# Minibinder design against ribosomal protein uL30

The target was large ribosomal subunit protein uL30 from Candidatus Bathyarchaeota archaeon.

Target sequence: MTDRKCLAVVRVRGVGDAHPQVEKTLELLHLTRNCHITLIDDRPSFIGMLKKITHFVTWGEITKDHVYLLFNKRGKLMGNKKVDDEYAQRIGFKNLEKLAEATHQLEVEFSDLPDMKPVFRAHPPKKGYKGKLKRSYTVGGVTGYRGEAINKLIEKMA

Starting binder sequence: NQFEIAAFMLRVKERKAEKEFRHMARAILAAGESGELSPGQVEARLAQLARKEQAVQRGFARERERIRQAARAHGMGPFFERVVRRLYQ

Folding the sequences together gives this model.
């Protein structure tokens, strides 16, 4: 059995007339608006959730450096306070880099972080998405699994 | 809140320990596949590892209970239970 991998999930489309189950799944993942990003892992239950919402999100294996980028650029505590080294130290880590490393290694679940908003609110990617939003990444579109390519998208959105 | 942070950090330590035990179990199994350990040696080492893991898990449970009782003493019992439910869901 291999260790689980940290995944970033990016919401890329609105849900106009989507099935109520899709809206519920997006709410459970805290992906309530376009350009929201969250961190999960590849456990079977999360993969099942991603399959239900595949037409509205894109996801892939995020690196430690990109977890740090999201914390540093887009992380928000309750009250819209910045996520920084002081926060990391307050909850038991040497600095934000070590917190990002622990999160990437799944020693910490992003949604479990005290005082942290469980979503990153990012901007639309610079130069837009490359491909049609209603088509899968694997055939030149935007949605669904994109593997490590998620990291380039995150850079354009942070 | 000191009780949420304490429970959170305990859960982090618990996950690190779980990961270490999985790693050790995989190493024992790999040694059996390579022929370095006999099937009997593999079984014995896995049994010993399981006993160690159970002892470690009991230690985490005791510490979680200590934090729970401290939270109750400060009138924060229901809050602590919500924190635990979130961390162990």
């Amino acid at each position: 059995m291999t260790d689980r991998k940290c995944l970033a999930v990016v919401r890329v489309r609105g849900v106009g007339d989507a099935h109520p189950q899709v809206e519920k799944t997006l709410e459970l993942l805290h992906l309530t608006r376009n350009c929201h990003i969250t961190l999960i892992d590849d456990r079977p239950s999360f993969i099942g959730m991603l399959k239900k919402i595949t037409h509205f999100v894109t996801w892939g294996e995020i690196t430690k450096d990109h977890v740090y980028l999201l914390f540093n650029k887009r992380g928000k505590l309750m009250g819209n306070k910045k996520v920084d080294d002081e926060y990391a130290q307050r909850i038991g880590f040497k600095n934000l880099e070590k917190l990002a490393e622990a999160t990437h290694q799944l020693e910490v679940e992003f949604s479990d972080l005290p005082d942290m908003k469980p979503v990153f609110r990012a901007h639309p990617p610079k130069k837009g998405y490359k491909g049609k939003l209603k088509r899968s990444y694997t055939v030149g579109g935007v949605t669904g699994y994109r593997g490590e390519a998620i990291n380039k998208l995150i850079e354009k959105m942070a | 809140n000191q009780f949420e942070i304490a429970a959170f950090m305990l859960r982090v330590k618990e996950r690190k320990a779980e990961k270490e035990f999985r790693h050790m179990a995989r190493a024992i199994l790999a040694a059996g596949e390579s022929g370095e350990l006999s099937p009997g040696q593999v079984e014995a080492r896995l049994a010993q590892l399981a006993r160690k893991e159970q002892a470690v898990q009991r230690g985490f449970a005791r510490e979680r209970e200590r934090i729970r009782q401290a939270a109750r003493a400060h009138g924060m019992g229901p809050f602590f239970e919500r924190v635990v439910r979130r961390l162990y869901q």

All structures and changes in binding described here were computed, not measured.

## 1. K19D

K19D, in the binder's first helix, was predicted to impair binding severely. K19 had hydrogen-bonded to target Q105, and the mutant could not be placed reliably. Aspartate is shorter and cannot donate that bond, which may explain the loss.

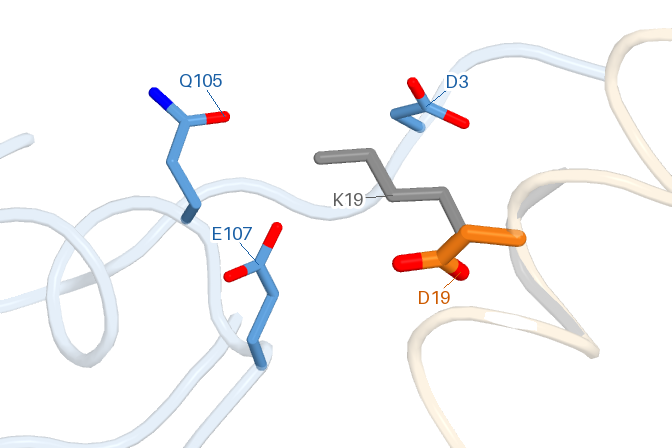
K19D overlaid on the earlier pose near target D3, Q105 and E107, with the old side chain gray, the new one orange and target residues blue. Dashes in these pictures mark polar contacts in a single prediction; the text counts only contacts that most of the models share.

## 2. R15E

A large drop in affinity was expected from R15E, also in helix 1. The arginine had lain against target E109 and formed salt bridges with E109 and D112. No dependable pose emerged, but glutamate would presumably turn that attraction into repulsion.

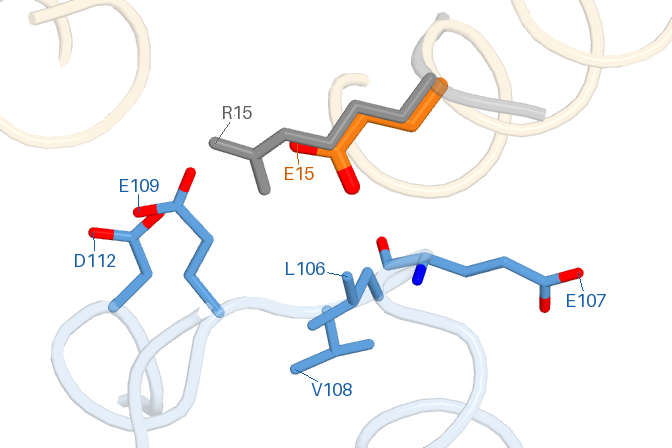
R15E overlaid on the earlier pose beside target L106 through E109 and D112.

## 3. M9F

M9F was predicted to destabilize the complex. M9, on helix 1, had rested against target I91 and G92, and the mutant's position was uncertain. A rigid ring may fit this spot less easily than flexible methionine.

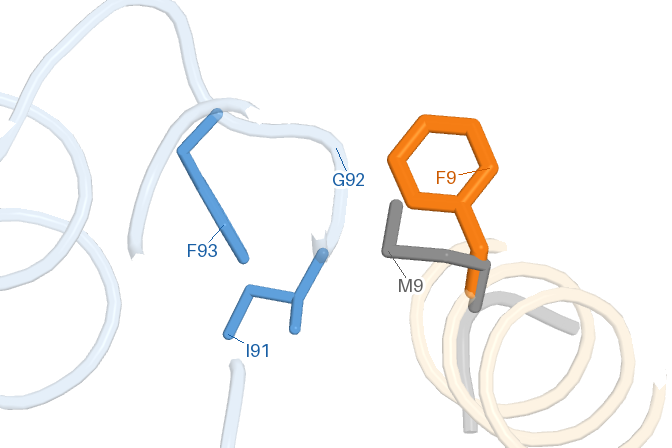
M9F with target I91, G92 and F93.

## 4. R15M

R15M was predicted to be harmful, though less so than R15E. Its binding mode was unresolved. Methionine is long enough to lie along target E109 but cannot form salt bridges, so the two results suggested that losing the positive charge was costly and reversing it costlier.

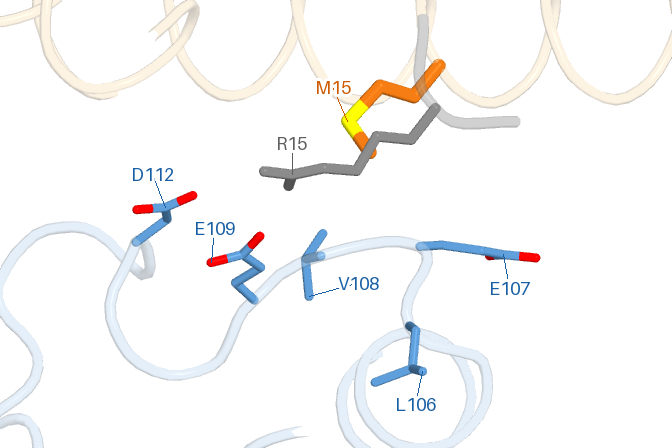
R15M with target L106 through E109 and D112.

## 5. R86I

In helix 3, R86I was expected to reduce affinity sharply. R86 had packed against target D112 and hydrogen-bonded to the backbone of S111 and D112. The mutant had no trustworthy pose, and an isoleucine side chain has no donors to replace those bonds.

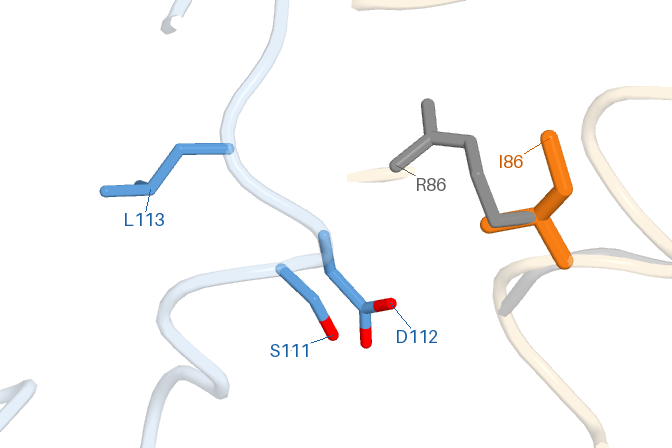
R86I overlaid on the earlier pose near target S111, D112 and L113.

## 6. R86N

R86N was also predicted to impair binding greatly, leaving the arrangement of the chains unclear. Asparagine can donate hydrogen bonds, but it is neutral and probably too short to reach the target backbone at S111 and D112.

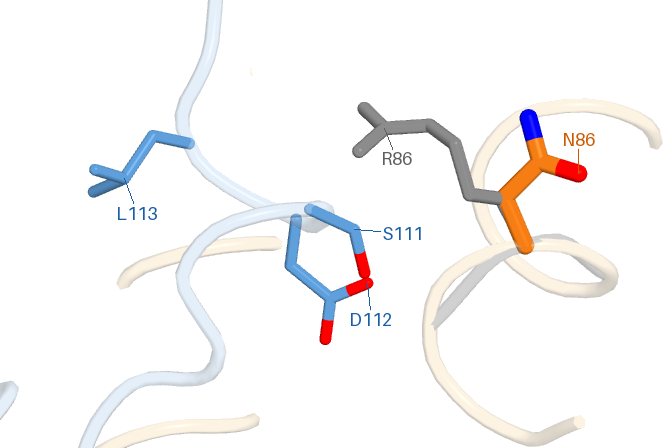
R86N on the earlier pose, with target S111, D112 and L113.

## 7. R86P

Strong destabilization of the complex was predicted for R86P, which could not be positioned with confidence. Proline offers no hydrogen bond donor to target S111 or D112, and it may additionally have distorted helix 3.

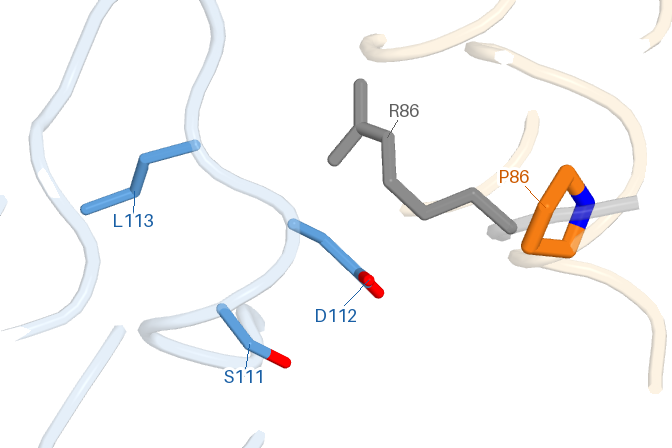
R86P superimposed on the earlier pose beside target S111, D112 and L113.

## 8. F8M

F8M, in helix 1, was predicted to be very harmful. F8 had nestled among target I91, F93, V108, D112, L113 and P114, a mostly hydrophobic pocket. The mutant gave no reliable pose. Methionine is also nonpolar, but likely could not fill the space as a broad, flat ring did.

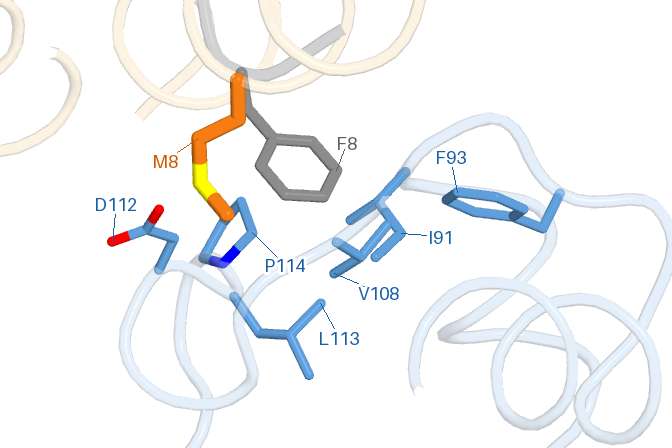
F8M overlaid on the earlier pose among target I91, F93, V108, D112, L113 and P114.

## 9. I5T

Affinity was expected to fall steeply with I5T. Near the start of helix 1, I5 had packed against target I91, while the mutant's placement was doubtful. Threonine keeps the branching but is smaller and polar, so it probably covered that hydrophobic side chain poorly.

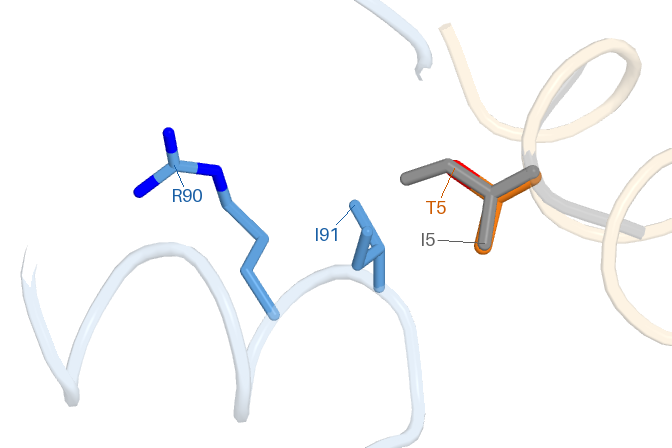
I5T on the earlier pose, next to target R90 and I91.

## 10. K16I

K16I, in helix 1, was predicted to improve binding greatly and became the running best. K16 had packed against target E107 without forming a salt bridge. I16 kept that contact, and binder M9 gained one with target F93. The lysine's charge apparently contributed little, and a compact nonpolar side chain may have settled better against the carbon portion of E107.

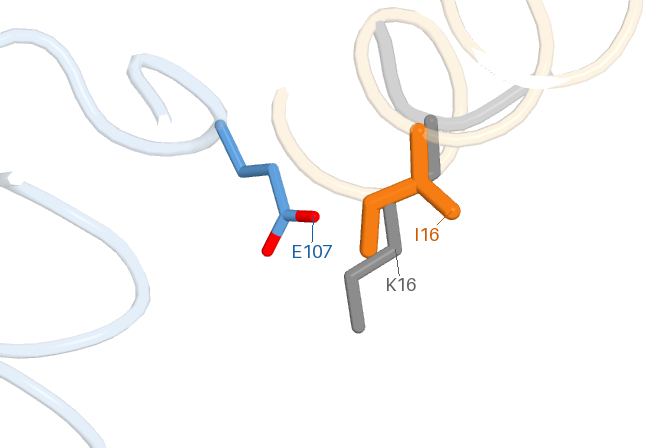
K16I with target E107.

## 11. H23L

Added to the K16I design, H23L was predicted to destabilize the complex and was dropped. H23, further along helix 1, had only grazed target D3. L23 packed against target M1 instead, but binder R26 lost its hydrogen bond to the M1 backbone. The new contact seemingly did not repay that loss.

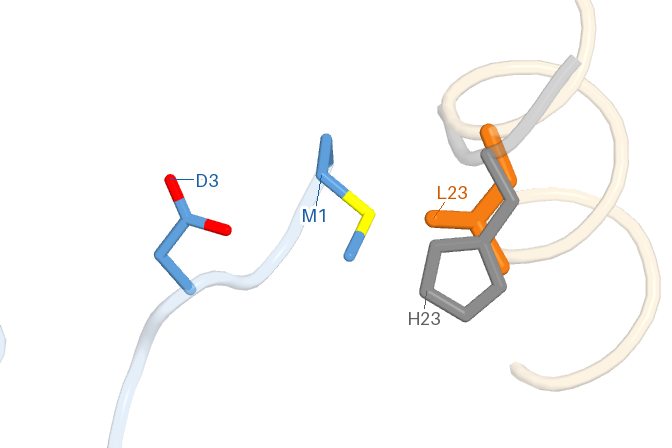
H23L with target M1 and D3.

## 12. E43R

E43R was expected to enhance affinity and joined K16I in the running best. Neither glutamate nor arginine at this helix 2 position touched the target consistently, so the contacts did not explain the gain.

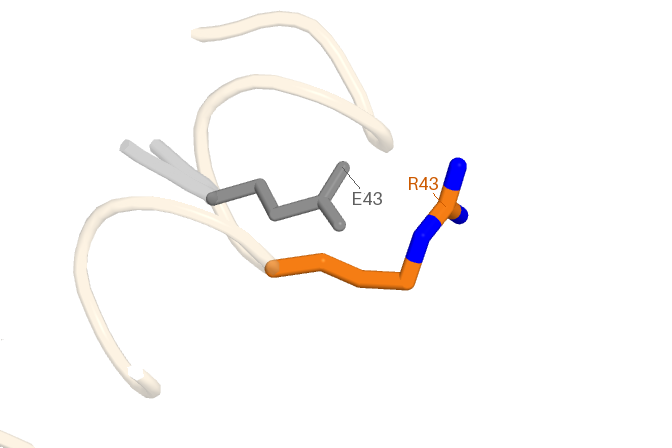
E43R, with no target residue close enough to draw.

## 13. R26W

R26W, in helix 1, was predicted to be helpful and was kept alongside K16I and E43R. R26 had packed against target M1, hydrogen-bonded to its backbone and formed a salt bridge with D3. W26 gave up the polar interactions and lay across M1, T2 and D3. Broader coverage of the target's N-terminal loop by the indole ring plausibly outweighed them.

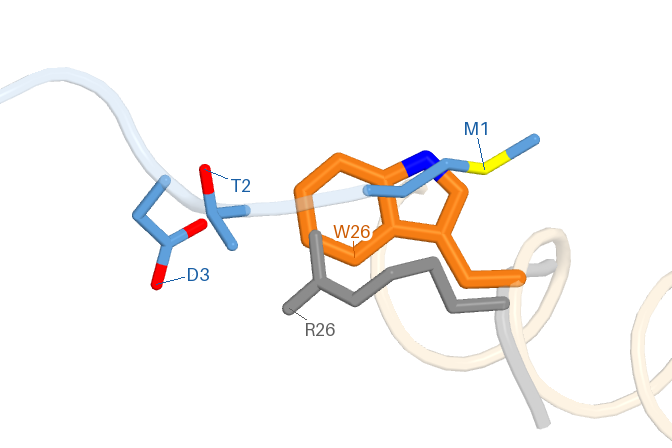
R26W with target M1, T2 and D3.

## 14. R86E

Compared with the running best, now a triple mutant, R86E was predicted to impair binding severely. No convincing pose was found. Glutamate cannot donate arginine's hydrogen bonds to the target backbone at S111 and D112, and its charge would likely repel D112.

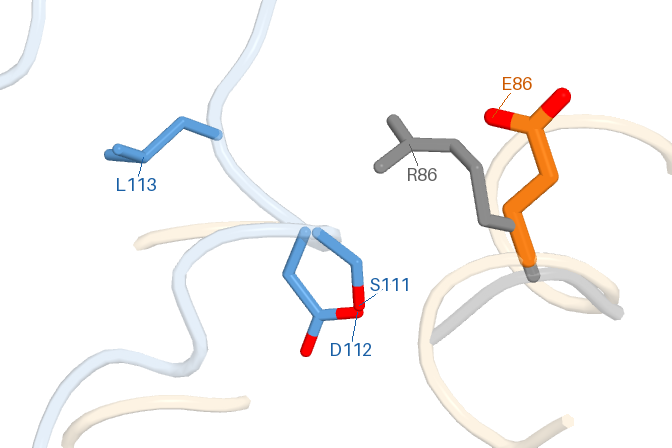
R86E overlaid on the earlier pose near target S111, D112 and L113.

## 15. V12S

V12S was predicted to destabilize the complex substantially. V12, on helix 1, had packed against target E107 and V108, and the mutant's contacts could not be established. Small, polar serine probably left a gap in the hydrophobic packing next to V108.

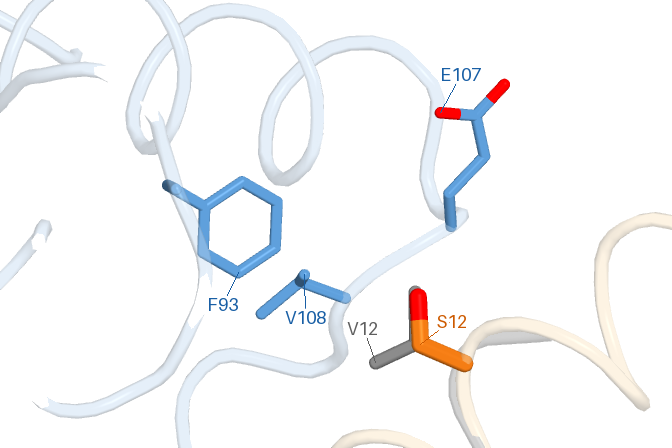
V12S on the earlier pose, with target F93, E107 and V108.

## 16. F8A

F8A was expected to reduce affinity drastically. The pose was uncertain, but removing the ring would leave the target pocket around F93, V108 and L113 largely empty. Together with F8M, this suggested that the site needed bulk and shape as well as nonpolar character.

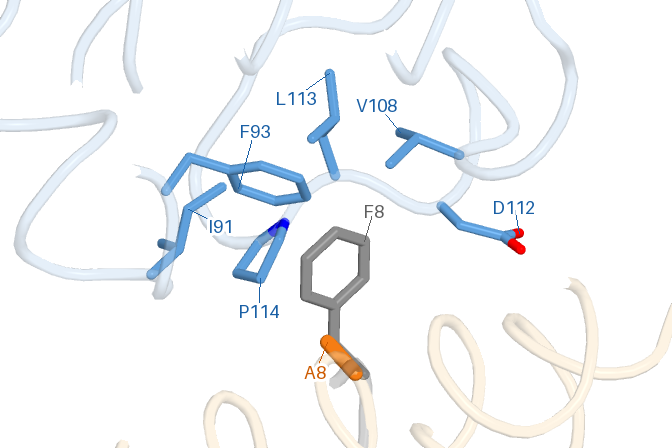
F8A superimposed on the earlier pose among target I91, F93, V108, D112, L113 and P114.

## 17. R86H

R86H was predicted to be highly harmful and yielded no dependable binding mode. Histidine can donate a hydrogen bond, but is short and mostly uncharged. Like the other replacements here, it presumably could not match arginine's reach and multiple donors at target S111 and D112.

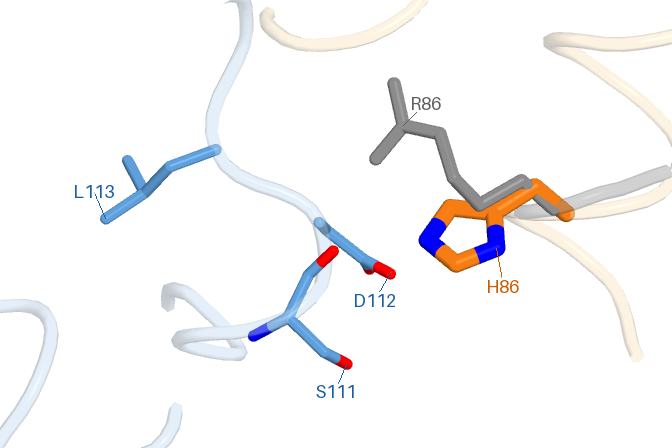
R86H on the earlier pose, beside target S111, D112 and L113.

## 18. R15H

A major loss of affinity was expected for R15H. In the running best, R15 had packed against target E107 and E109 and formed salt bridges with E109 and D112. The mutant could not be placed securely. Histidine probably supplied neither the charge nor the length to span these acidic residues.

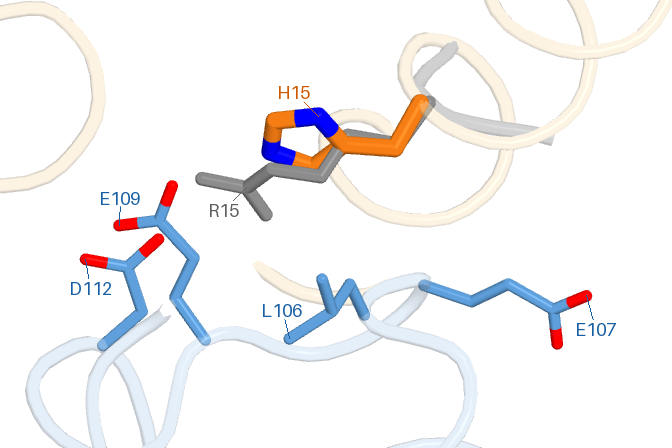
R15H overlaid on the earlier pose near target L106, E107, E109 and D112.

## The final design

The best design carried K16I, R26W and E43R. It was predicted to bind far better than the starting design, with a confidently modelled interface.

Final binder sequence: NQFEIAAFMLRVKERIAEKEFRHMAWAILAAGESGELSPGQVRARLAQLARKEQAVQRGFARERERIRQAARAHGMGPFFERVVRRLYQ

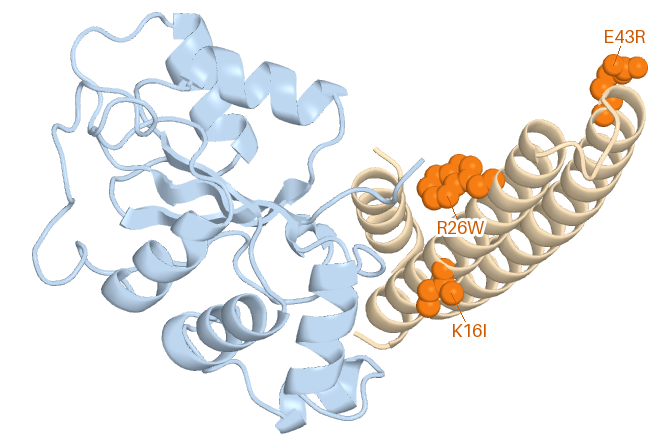
The final complex, with the target pale blue, the binder pale orange and the side chains that differ from the start as orange spheres.

## What the target wants

The predictions favored a hydrophobic face on binder helix 1, with F8 filling the pocket around target F93, V108 and L113, flanked by I5, M9 and V12. Smaller side chains at 5, 8 and 12 fared poorly, as did a ring at 9.

Around that core, they favored long, positive side chains: R15 pairing with target E109 and D112, K19 reaching Q105 and, in the final model, E107, and R86 bonding to the backbone of S111 and D112. Every replacement tried at these positions was predicted to be harmful, so acidic, neutral or shorter residues there appeared best avoided.

Elsewhere, packing could outweigh charge. The predictions preferred binder I16 against target E107 and W26 across the target's N-terminus. They also preferred histidine to leucine at binder position 23, which hydrogen-bonded to target D3 in the final model, and arginine at 43 for reasons the contacts did not reveal.